Nanobody variants against an Actinomycetes acetone carboxylase

An arginine in a loop of the target, just ahead of a short strand, meets both backbone and side-chain atoms of the nanobody's CDR3. The target is acetone carboxylase from Actinomycetes, and the sequence used may be a single domain of it. All structures and binding effects described here are computed, not measured.

Target sequence: MPACQTRPVSDRESPAICAAKGCRAAAIWAVVWNNPKLHAPDREKVWVACDEHKQPLADHLAVRSFLKRVEPLRAAD

Starting nanobody sequence: QLQLVESGGGLVQAGGSMRLSCAASRNILLYTMGWHRQAPGKQRELVAKILLRSTNYADSVKGRFTISRDNTKNTVYLQMNSLKVEDTAVYYCAARGANGDPEYWGQGTQVTVSS

Predicted complex (target, then binder):
């Protein structure tokens, strides 16, 4: 196994995969939520999402008043 | 399982500063990471927590303590400034998955603030 490369496996943190049913795209958004009937008020749950599904997932939560915020999954600088 | 190891505690004079570290055994991106402390004879209390970019602090440390994380090193920090004798405690790192139930705890590091 010579020198082919250390692949940049360090970039291969298990990529988060979009939570939408059937989607396999890489997730780049965090949709942060809490269900007040199930969770302490300071408990935060996260659905991760791709660009296409960030808004539908957020809308699903917002209709139920569970949505807290949507933010990039990783910090931009 | 997620393992957490704290370091950086010790003895410090009041008014001084100290930085605690918590090394995690795997990626912590989707965990709420936190620092708790327990002084002798008292119940464990939350000091600070962080999920993604959002932080929360106990009122007693706000403005003096800063929690931060480095996801590339799977490490969480607690910078403690303007330390007071009442900050003396064992400090514990904790993690709770944003989509899971289990909490994970480190074994703690002693911080002693002398006057």
């Amino acid at each position: 196994m010579p020198a082919c490369q250390t692949r940049p496996v360090s970039d291969r943190e298990s990529p988060a995969i979009c939570a939408a049913k059937g989607c396999r795209a890489a997730a780049i958004w965090a949709v942060v939520w809490n269900n007040p009937k199930l969770h302490a008020p300071d408990r935060e749950k996260v659905w991760v999402a791709c660009d296409e599904h960030k808004q539908p997932l957020a809308d699903h939560l917002a209709v139920r008043s569970f949505l807290k915020r949507v933010e990039p999954l990783r910090a931009a600088d | 399982q997620l393992q957490l190891v704290e370091s950086g505690g010790g003895l410090v004079q009041a008014g001084g500063s100290m930085r605690l570290s918590c090394a995690a055994s795997r990626n912590i991106l989707l965990y709420t990471m936190g620092w708790h402390r327990q002084a002798p004879g008292k119940q464990r209390e939350l000091v600070a927590k962080i999920l993604l970019r959002s932080t929360n602090y106990a009122d007693s440390v706000k403005g003096r303590f800063t929690i931060s994380r480095d996801n590339t090193k799977n490490t969480v920090y607690l910078q403690m400034n303007s330390l007071k004798v009442e900050d003396t405690a064992v400090y514990y790192c904790a993690a709770r998955g944003a989509n899971g139930d289990p909490e994970y705890w480190g074994q703690g590091t002693q911080v002693t603030v002398s006057s």

Numbering is sequential along each chain and follows no antibody scheme. The arginine is target Arg43, which initially hydrogen bonds to the backbone of binder Gly97 and Gly100 and lies against binder Arg96. CDR2 spans target Asp42, Glu44 and Val46 and the segment from Arg69 to Ala75. In CDR1, Leu29 and Leu30 rest on target Leu73 and Val48, respectively. Each variant is made from and compared with the current lead, at first the starting sequence.

G100Y, in CDR3, is predicted to strengthen binding. Tyr100 keeps the glycine's backbone hydrogen bond to target Arg43 and adds packing against target Val9. Covering this nonpolar side chain plausibly explains the gain, and the variant becomes the current lead.

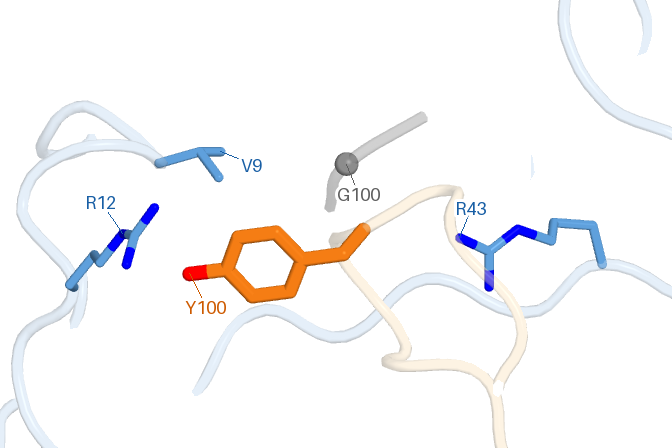
G100Y near target Val9, Arg12 and Arg43, with the old side chain gray, the new one orange and target residues blue. Dashes in these pictures mark polar contacts in a single prediction; only those that persist from model to model count as bonds in the text.

K49N+R53Y+R96K+Y100R is predicted to weaken binding greatly, and the variant cannot be placed reliably on the target. The CDR2 edits remove the charges that pair binder Lys49 with target Asp42 and binder Arg53 with target Glu71, while CDR3 gains positive charge near target Arg43. Either change could hurt, but their effects cannot be separated.

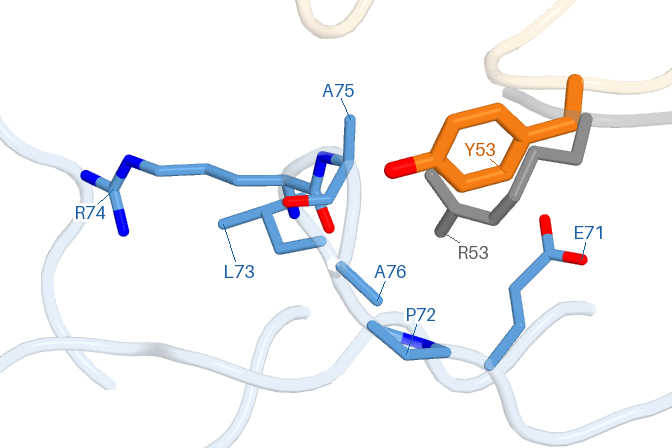
R53Y beside the target segment from Glu71 to Ala76.

For R96E, in CDR3, the prediction is much weaker binding. Glutamate replaces a like-charge contact with a salt bridge to target Arg43, which looks favorable. Elsewhere, however, binder Arg53 loses its backbone hydrogen bond to target Glu71, and binder Asn99 its bond to the backbone of target Val46. In this version of the loop, the new pair may form at the expense of the surrounding fit.

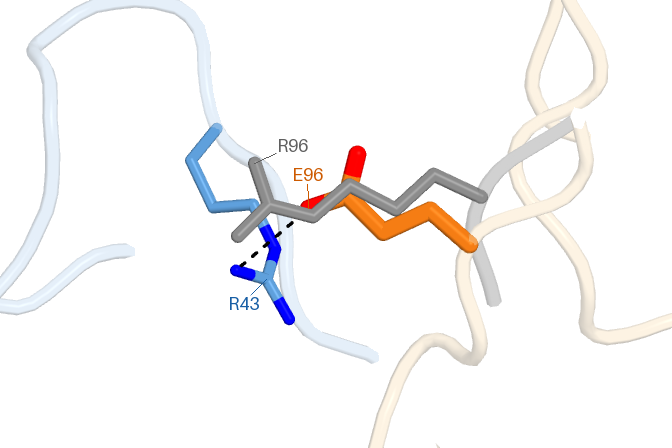
R96E and target Arg43.

S54R+N56T+G97D+A98Y, spanning CDR2 and CDR3, is expected to weaken binding sharply. No dependable bound arrangement emerges. In the current lead, Ser54 hydrogen bonds to target Arg69, Gly97 and Ala98 lie along target Arg43, Lys45 and Val46, and Asn56 has no stable contact. Repulsion at position 54 and crowding in CDR3 are both possible causes.

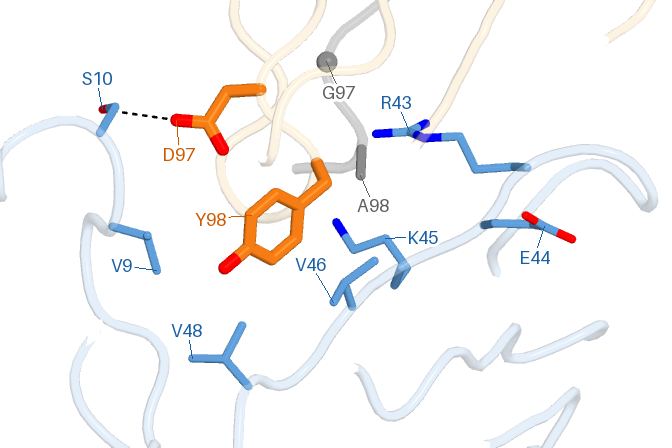
A98Y and G97D with target Val9 and Arg43 through Val46.

A large loss of binding is predicted for the CDR3 edit N99K. The asparagine hydrogen bonds to the backbone of target Val46, whereas the lysine variant has no well-defined position on the target. Losing the amide, or adding positive charge near target Arg43 and Lys45 while binder Arg96 is present, may be responsible.

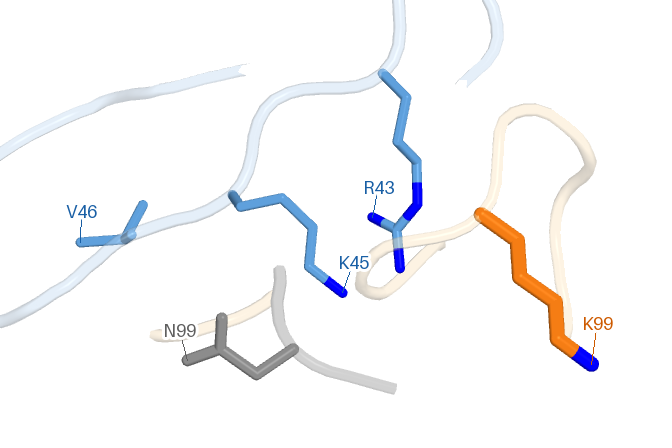
N99K laid onto the current lead's pose, with target Arg43, Lys45 and Val46.

R96S is predicted to weaken binding severely, leaving the geometry of the complex uncertain. Serine removes the like charge beside target Arg43 but is probably too short to reproduce the arginine's packing. Relieving repulsion alone appears insufficient here.

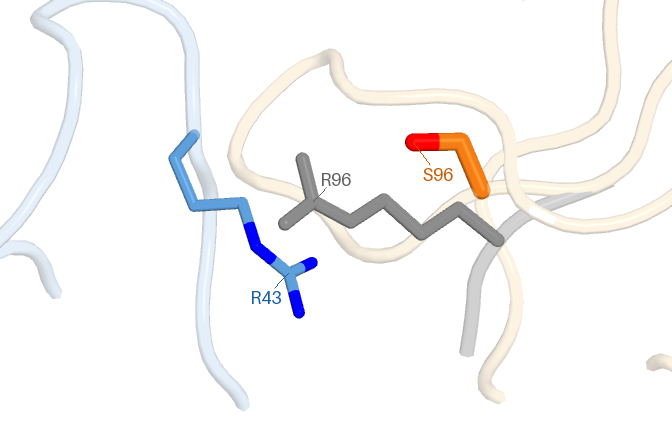
R96S laid onto the current lead's pose, with target Arg43.

With L51V, in CDR2, predicted binding is far weaker. Leu51 packs against target Glu44 and Val46, but the shorter valine reaches only Glu44. Backbone hydrogen bonds from binder Arg53 to target Glu71 and from binder Tyr100 to target Arg43 also disappear, suggesting that the leucine helps seat both loops.

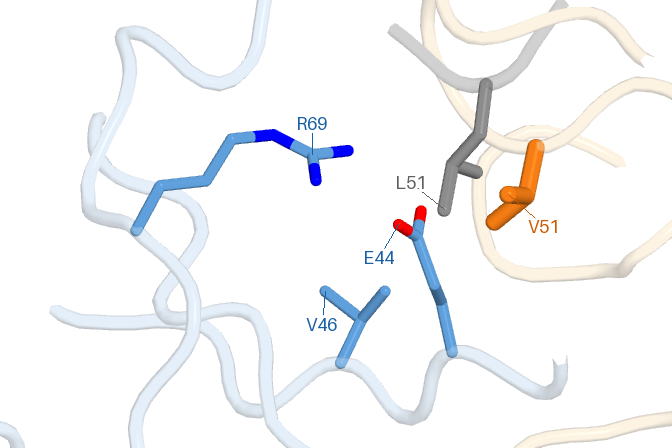
L51V with target Glu44, Val46 and Arg69.

A98Y alone is predicted to weaken binding substantially. The CDR3 alanine fits against target Lys45 and Val46. Tyrosine retains only the Val46 contact, and binder Asn99 loses its hydrogen bond to that residue's backbone. The ring probably prevents the loop from lying close to the strand.

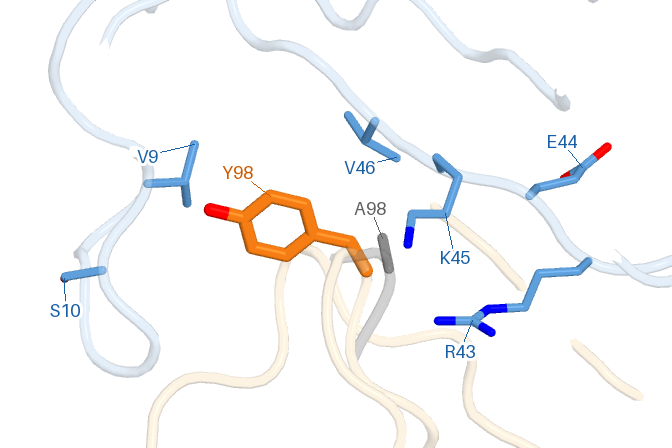
A98Y with target Val9, Ser10 and Arg43 through Val46.

L51I lowers predicted binding strength. Like valine, isoleucine touches target Glu44 but not Val46, although binder Leu52 now picks up a contact with Val46. Because isoleucine and leucine are the same size, the result points to shape: branching next to the backbone seems to suit this position poorly.

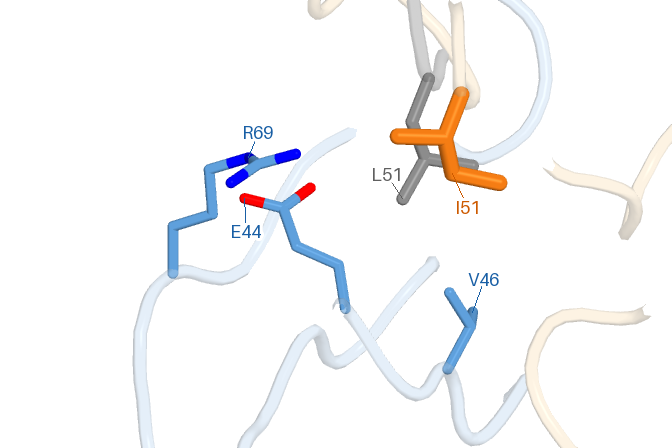
L51I with target Glu44, Val46 and Arg69.

P102D, late in CDR3, is predicted to strengthen binding and is carried forward. Proline has no stable target contact, while aspartate lies near the like-charged target Asp11, so the direct contact does not explain the gain. In CDR1, Arg26 now packs against target Arg12, despite their shared charge, and Asn27 against target Ser14. Target Arg43 loses its packing with binder Arg96 and its bond to the backbone of binder Tyr100. Removing the rigid proline may let the loops settle differently.

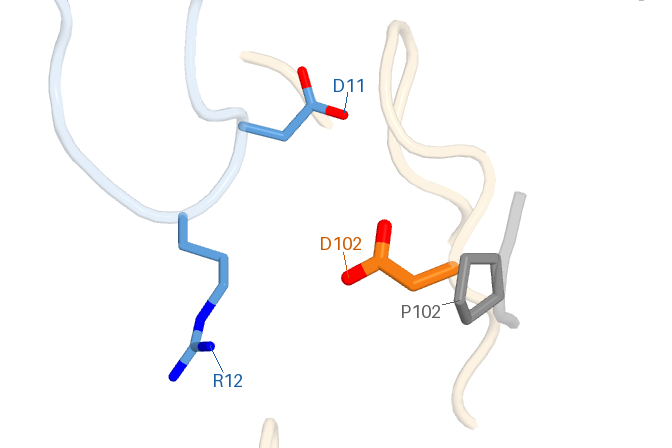
P102D with target Asp11 and Arg12.

T55P+R96E+N99K+Y100G improves predicted binding and becomes the current lead. Glu96 packs against target Arg43 and forms a salt bridge with it. The binder backbone hydrogen bonds along the target, with Ala98 meeting Val46, Lys99 meeting Lys45, and Gly100 meeting Arg43 and Lys45. Binder Lys49 engages target Asp42 more fully, while position 55 in CDR2 still has no stable contact. The contacts of binder Asn99 and Tyr100 with target Ser10 and Asp11 are given up, as is CDR1 packing on target Arg12, Ser14 and Pro15.

R96E and N99K are each strongly unfavorable alone in the earlier lead, so their effects appear to depend on the rest of the loop. Their opposite charges may compensate, but no single edit can be credited.

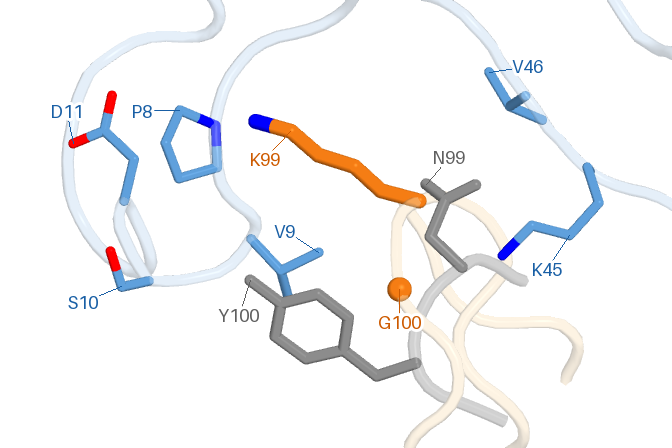
N99K and Y100G with target Pro8 through Asp11, Lys45 and Val46.

S54N leaves predicted binding about the same and is not kept. The CDR2 serine hydrogen bonds to target Arg69, whereas asparagine packs against that arginine and bonds to target Glu71. The two small polar residues seem to offer contacts of similar value.

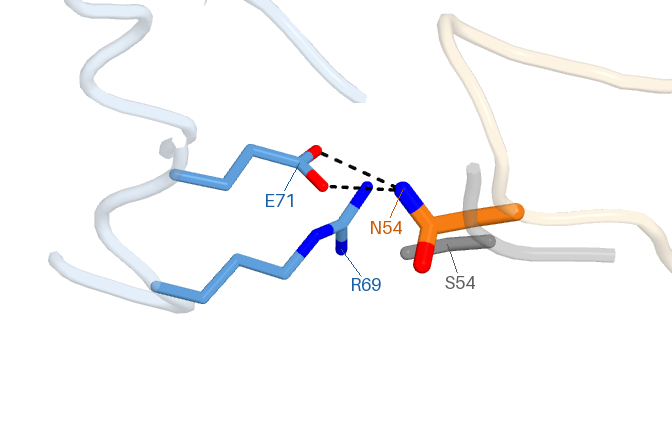
S54N with target Arg69 and Glu71.

Weaker binding is predicted for S54R+E96R+G97D+K99N. Binder Arg54 faces target Arg69 and binder Arg96 faces target Arg43, putting like charges where there were a hydrogen bond and a salt bridge. Asp97 only grazes target Arg43, without the glycine's backbone bond, and Asn99 bonds to target Val46 instead of Lys45. Repulsion is a likely contributor, though it is not isolated.

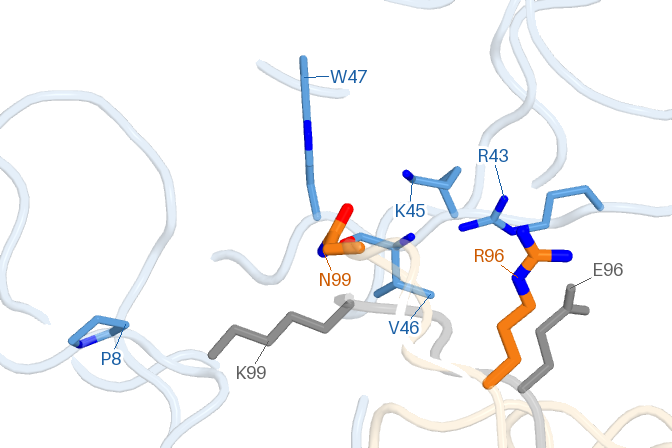
K99N and E96R with target Arg43, Lys45 and Val46.

R53I, in CDR2, is predicted to weaken binding. The arginine forms a salt bridge with target Glu71, hydrogen bonds to the backbone of target Pro72 and rests on target Ala75. Isoleucine makes only marginal contact with Glu71, presumably for lack of charge and reach. Binder Lys49 also loses its packing against target Asp42.

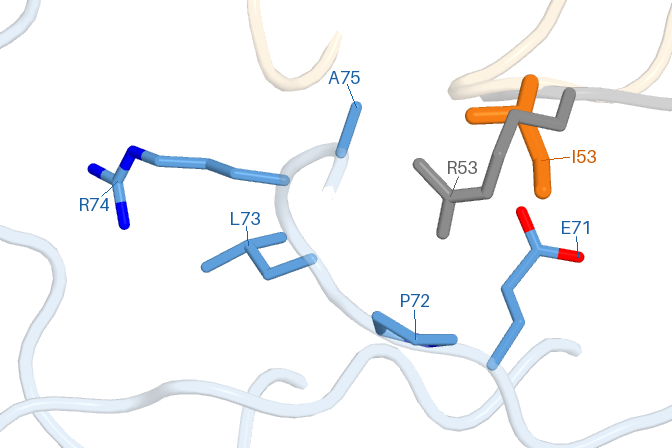
R53I beside target Glu71 through Ala75.

D101G causes a steep fall in predicted binding. This CDR3 aspartate forms salt bridges with target Arg43 and Lys45, while glycine scarcely reaches Arg43. The backbone bonds from binder Lys99 and Gly100 to target Lys45 vanish too, so the carboxylate probably both offsets the positive patch and holds the loop against it.

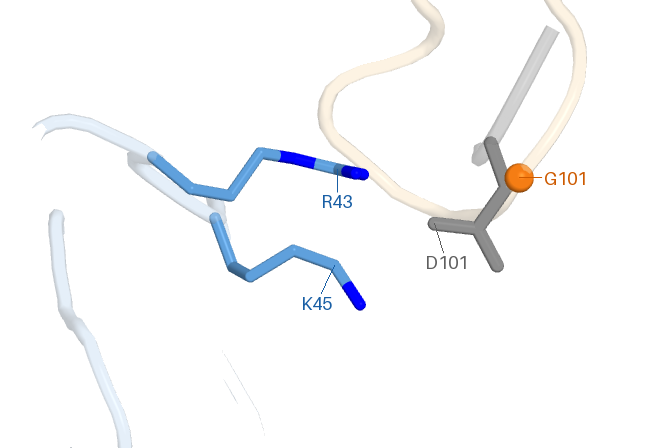
D101G with target Arg43 and Lys45.

S54R+G97D+A98S+G100Y is expected to weaken binding greatly. The edited CDR3 residues keep their backbone hydrogen bonds, Ser98 adds packing on target Lys45, and binder Arg53 gains a bond to the backbone of target Leu73. The visible liability is Arg54, which replaces a hydrogen bond to target Arg69 with a like-charge contact. The contacts do not fully explain so large a loss.

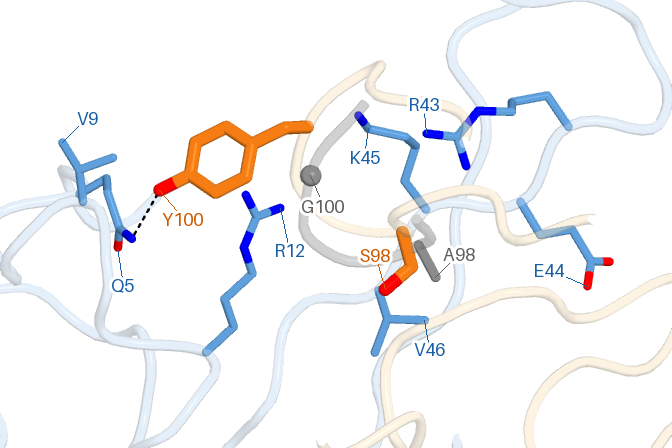
A98S and G100Y with target Val9, Arg12 and Arg43 through Val46.

Predicted binding is essentially unchanged by L52F, and the current lead stands. The CDR2 leucine touches target Glu71, and phenylalanine extends this to target Ala30, Val46 and Leu73. Binder Leu51, however, loses its contact with Val46, which may cancel the benefit of the broader hydrophobic packing.

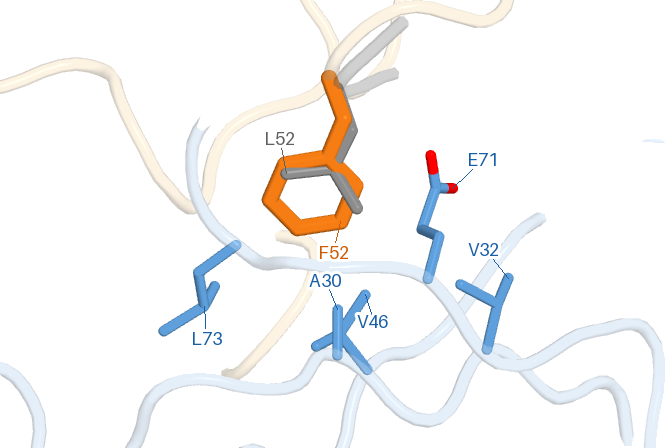
L52F with target Ala30, Val32, Val46, Glu71 and Leu73.

G97Y+A98F+K99N+G100E is predicted to weaken binding by a wide margin. The nanobody shifts, and positions 97, 98 and 100 lose their backbone bonds. Tyr97 lies on target Arg12, Phe98 lies on target Val46 and Val48, and Glu100 makes only glancing contacts, although Asn99 bonds to target Lys45 and Val46. Packing by binder Leu29, Leu30 and Glu96 is lost. Together, the larger side chains probably push CDR3 out of register with the strand.

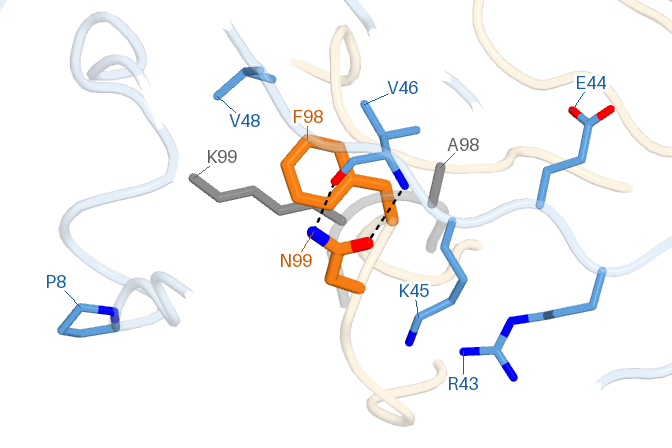
A98F and K99N with target Arg43 through Val46 and Val48.

For L30R+L51I+R53K+S54R, predicted binding is much weaker, and no reliable complex is obtained. The edits put a charge where CDR1 meets the nonpolar target Val48, repeat the unfavorable isoleucine at position 51, shorten the partner of target Glu71 and introduce an arginine where serine meets target Arg69. Their individual shares are unknown.

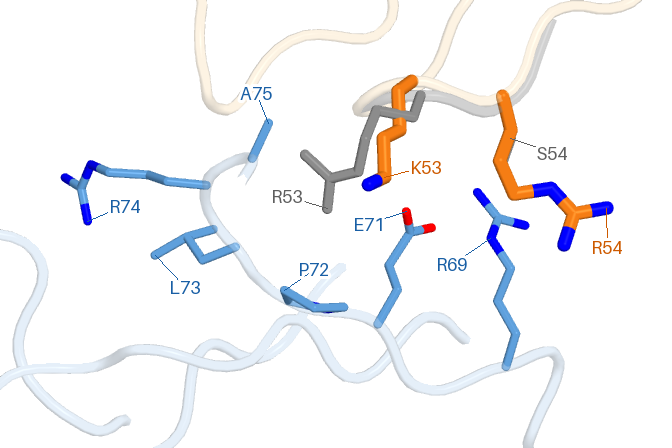
S54R and R53K laid onto the current lead's pose, with target Arg69 and Glu71 through Ala75.

The best design overall is the lead produced by T55P+R96E+N99K+Y100G. Because position 100 returns to glycine, it differs from the start by T55P+R96E+N99K+P102D. It is predicted to bind far more strongly than the start, and its interface is modelled with confidence.

Final nanobody sequence: QLQLVESGGGLVQAGGSMRLSCAASRNILLYTMGWHRQAPGKQRELVAKILLRSPNYADSVKGRFTISRDNTKNTVYLQMNSLKVEDTAVYYCAAEGAKGDDEYWGQGTQVTVSS

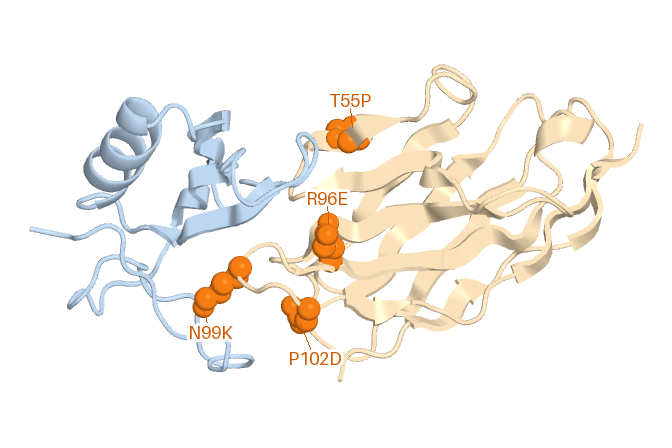
The final complex, with the target pale blue, the binder pale orange and side chains that differ from the start as orange spheres.

The predictions favor a CDR3 that presents acidic side chains to target Arg43 and Lys45 and lays its backbone along the target from Arg43 to Val46. Binder Asp101 has the clearest support, while Glu96 and Lys99 are favored only as part of the final combination. Small residues, as in Gly97, Ala98 and Gly100, suit this close approach, although tyrosine at position 100 helps in the starting loop.

In CDR2, the favored pattern is Lys49 against target Asp42, Arg53 against target Glu71, leucine at position 51 over target Glu44 and Val46, leucine or phenylalanine at 52, and serine or asparagine at 54. The CDR1 leucines cover target Leu73 and Val48. The predictions argue against valine or isoleucine at binder position 51, an aromatic ring at 98, serine at 96, and removal of the charged side chain at 53 or 101. Arginine at 54 and substitutions at 97 appear only in variants with weaker predicted binding, though always alongside other edits.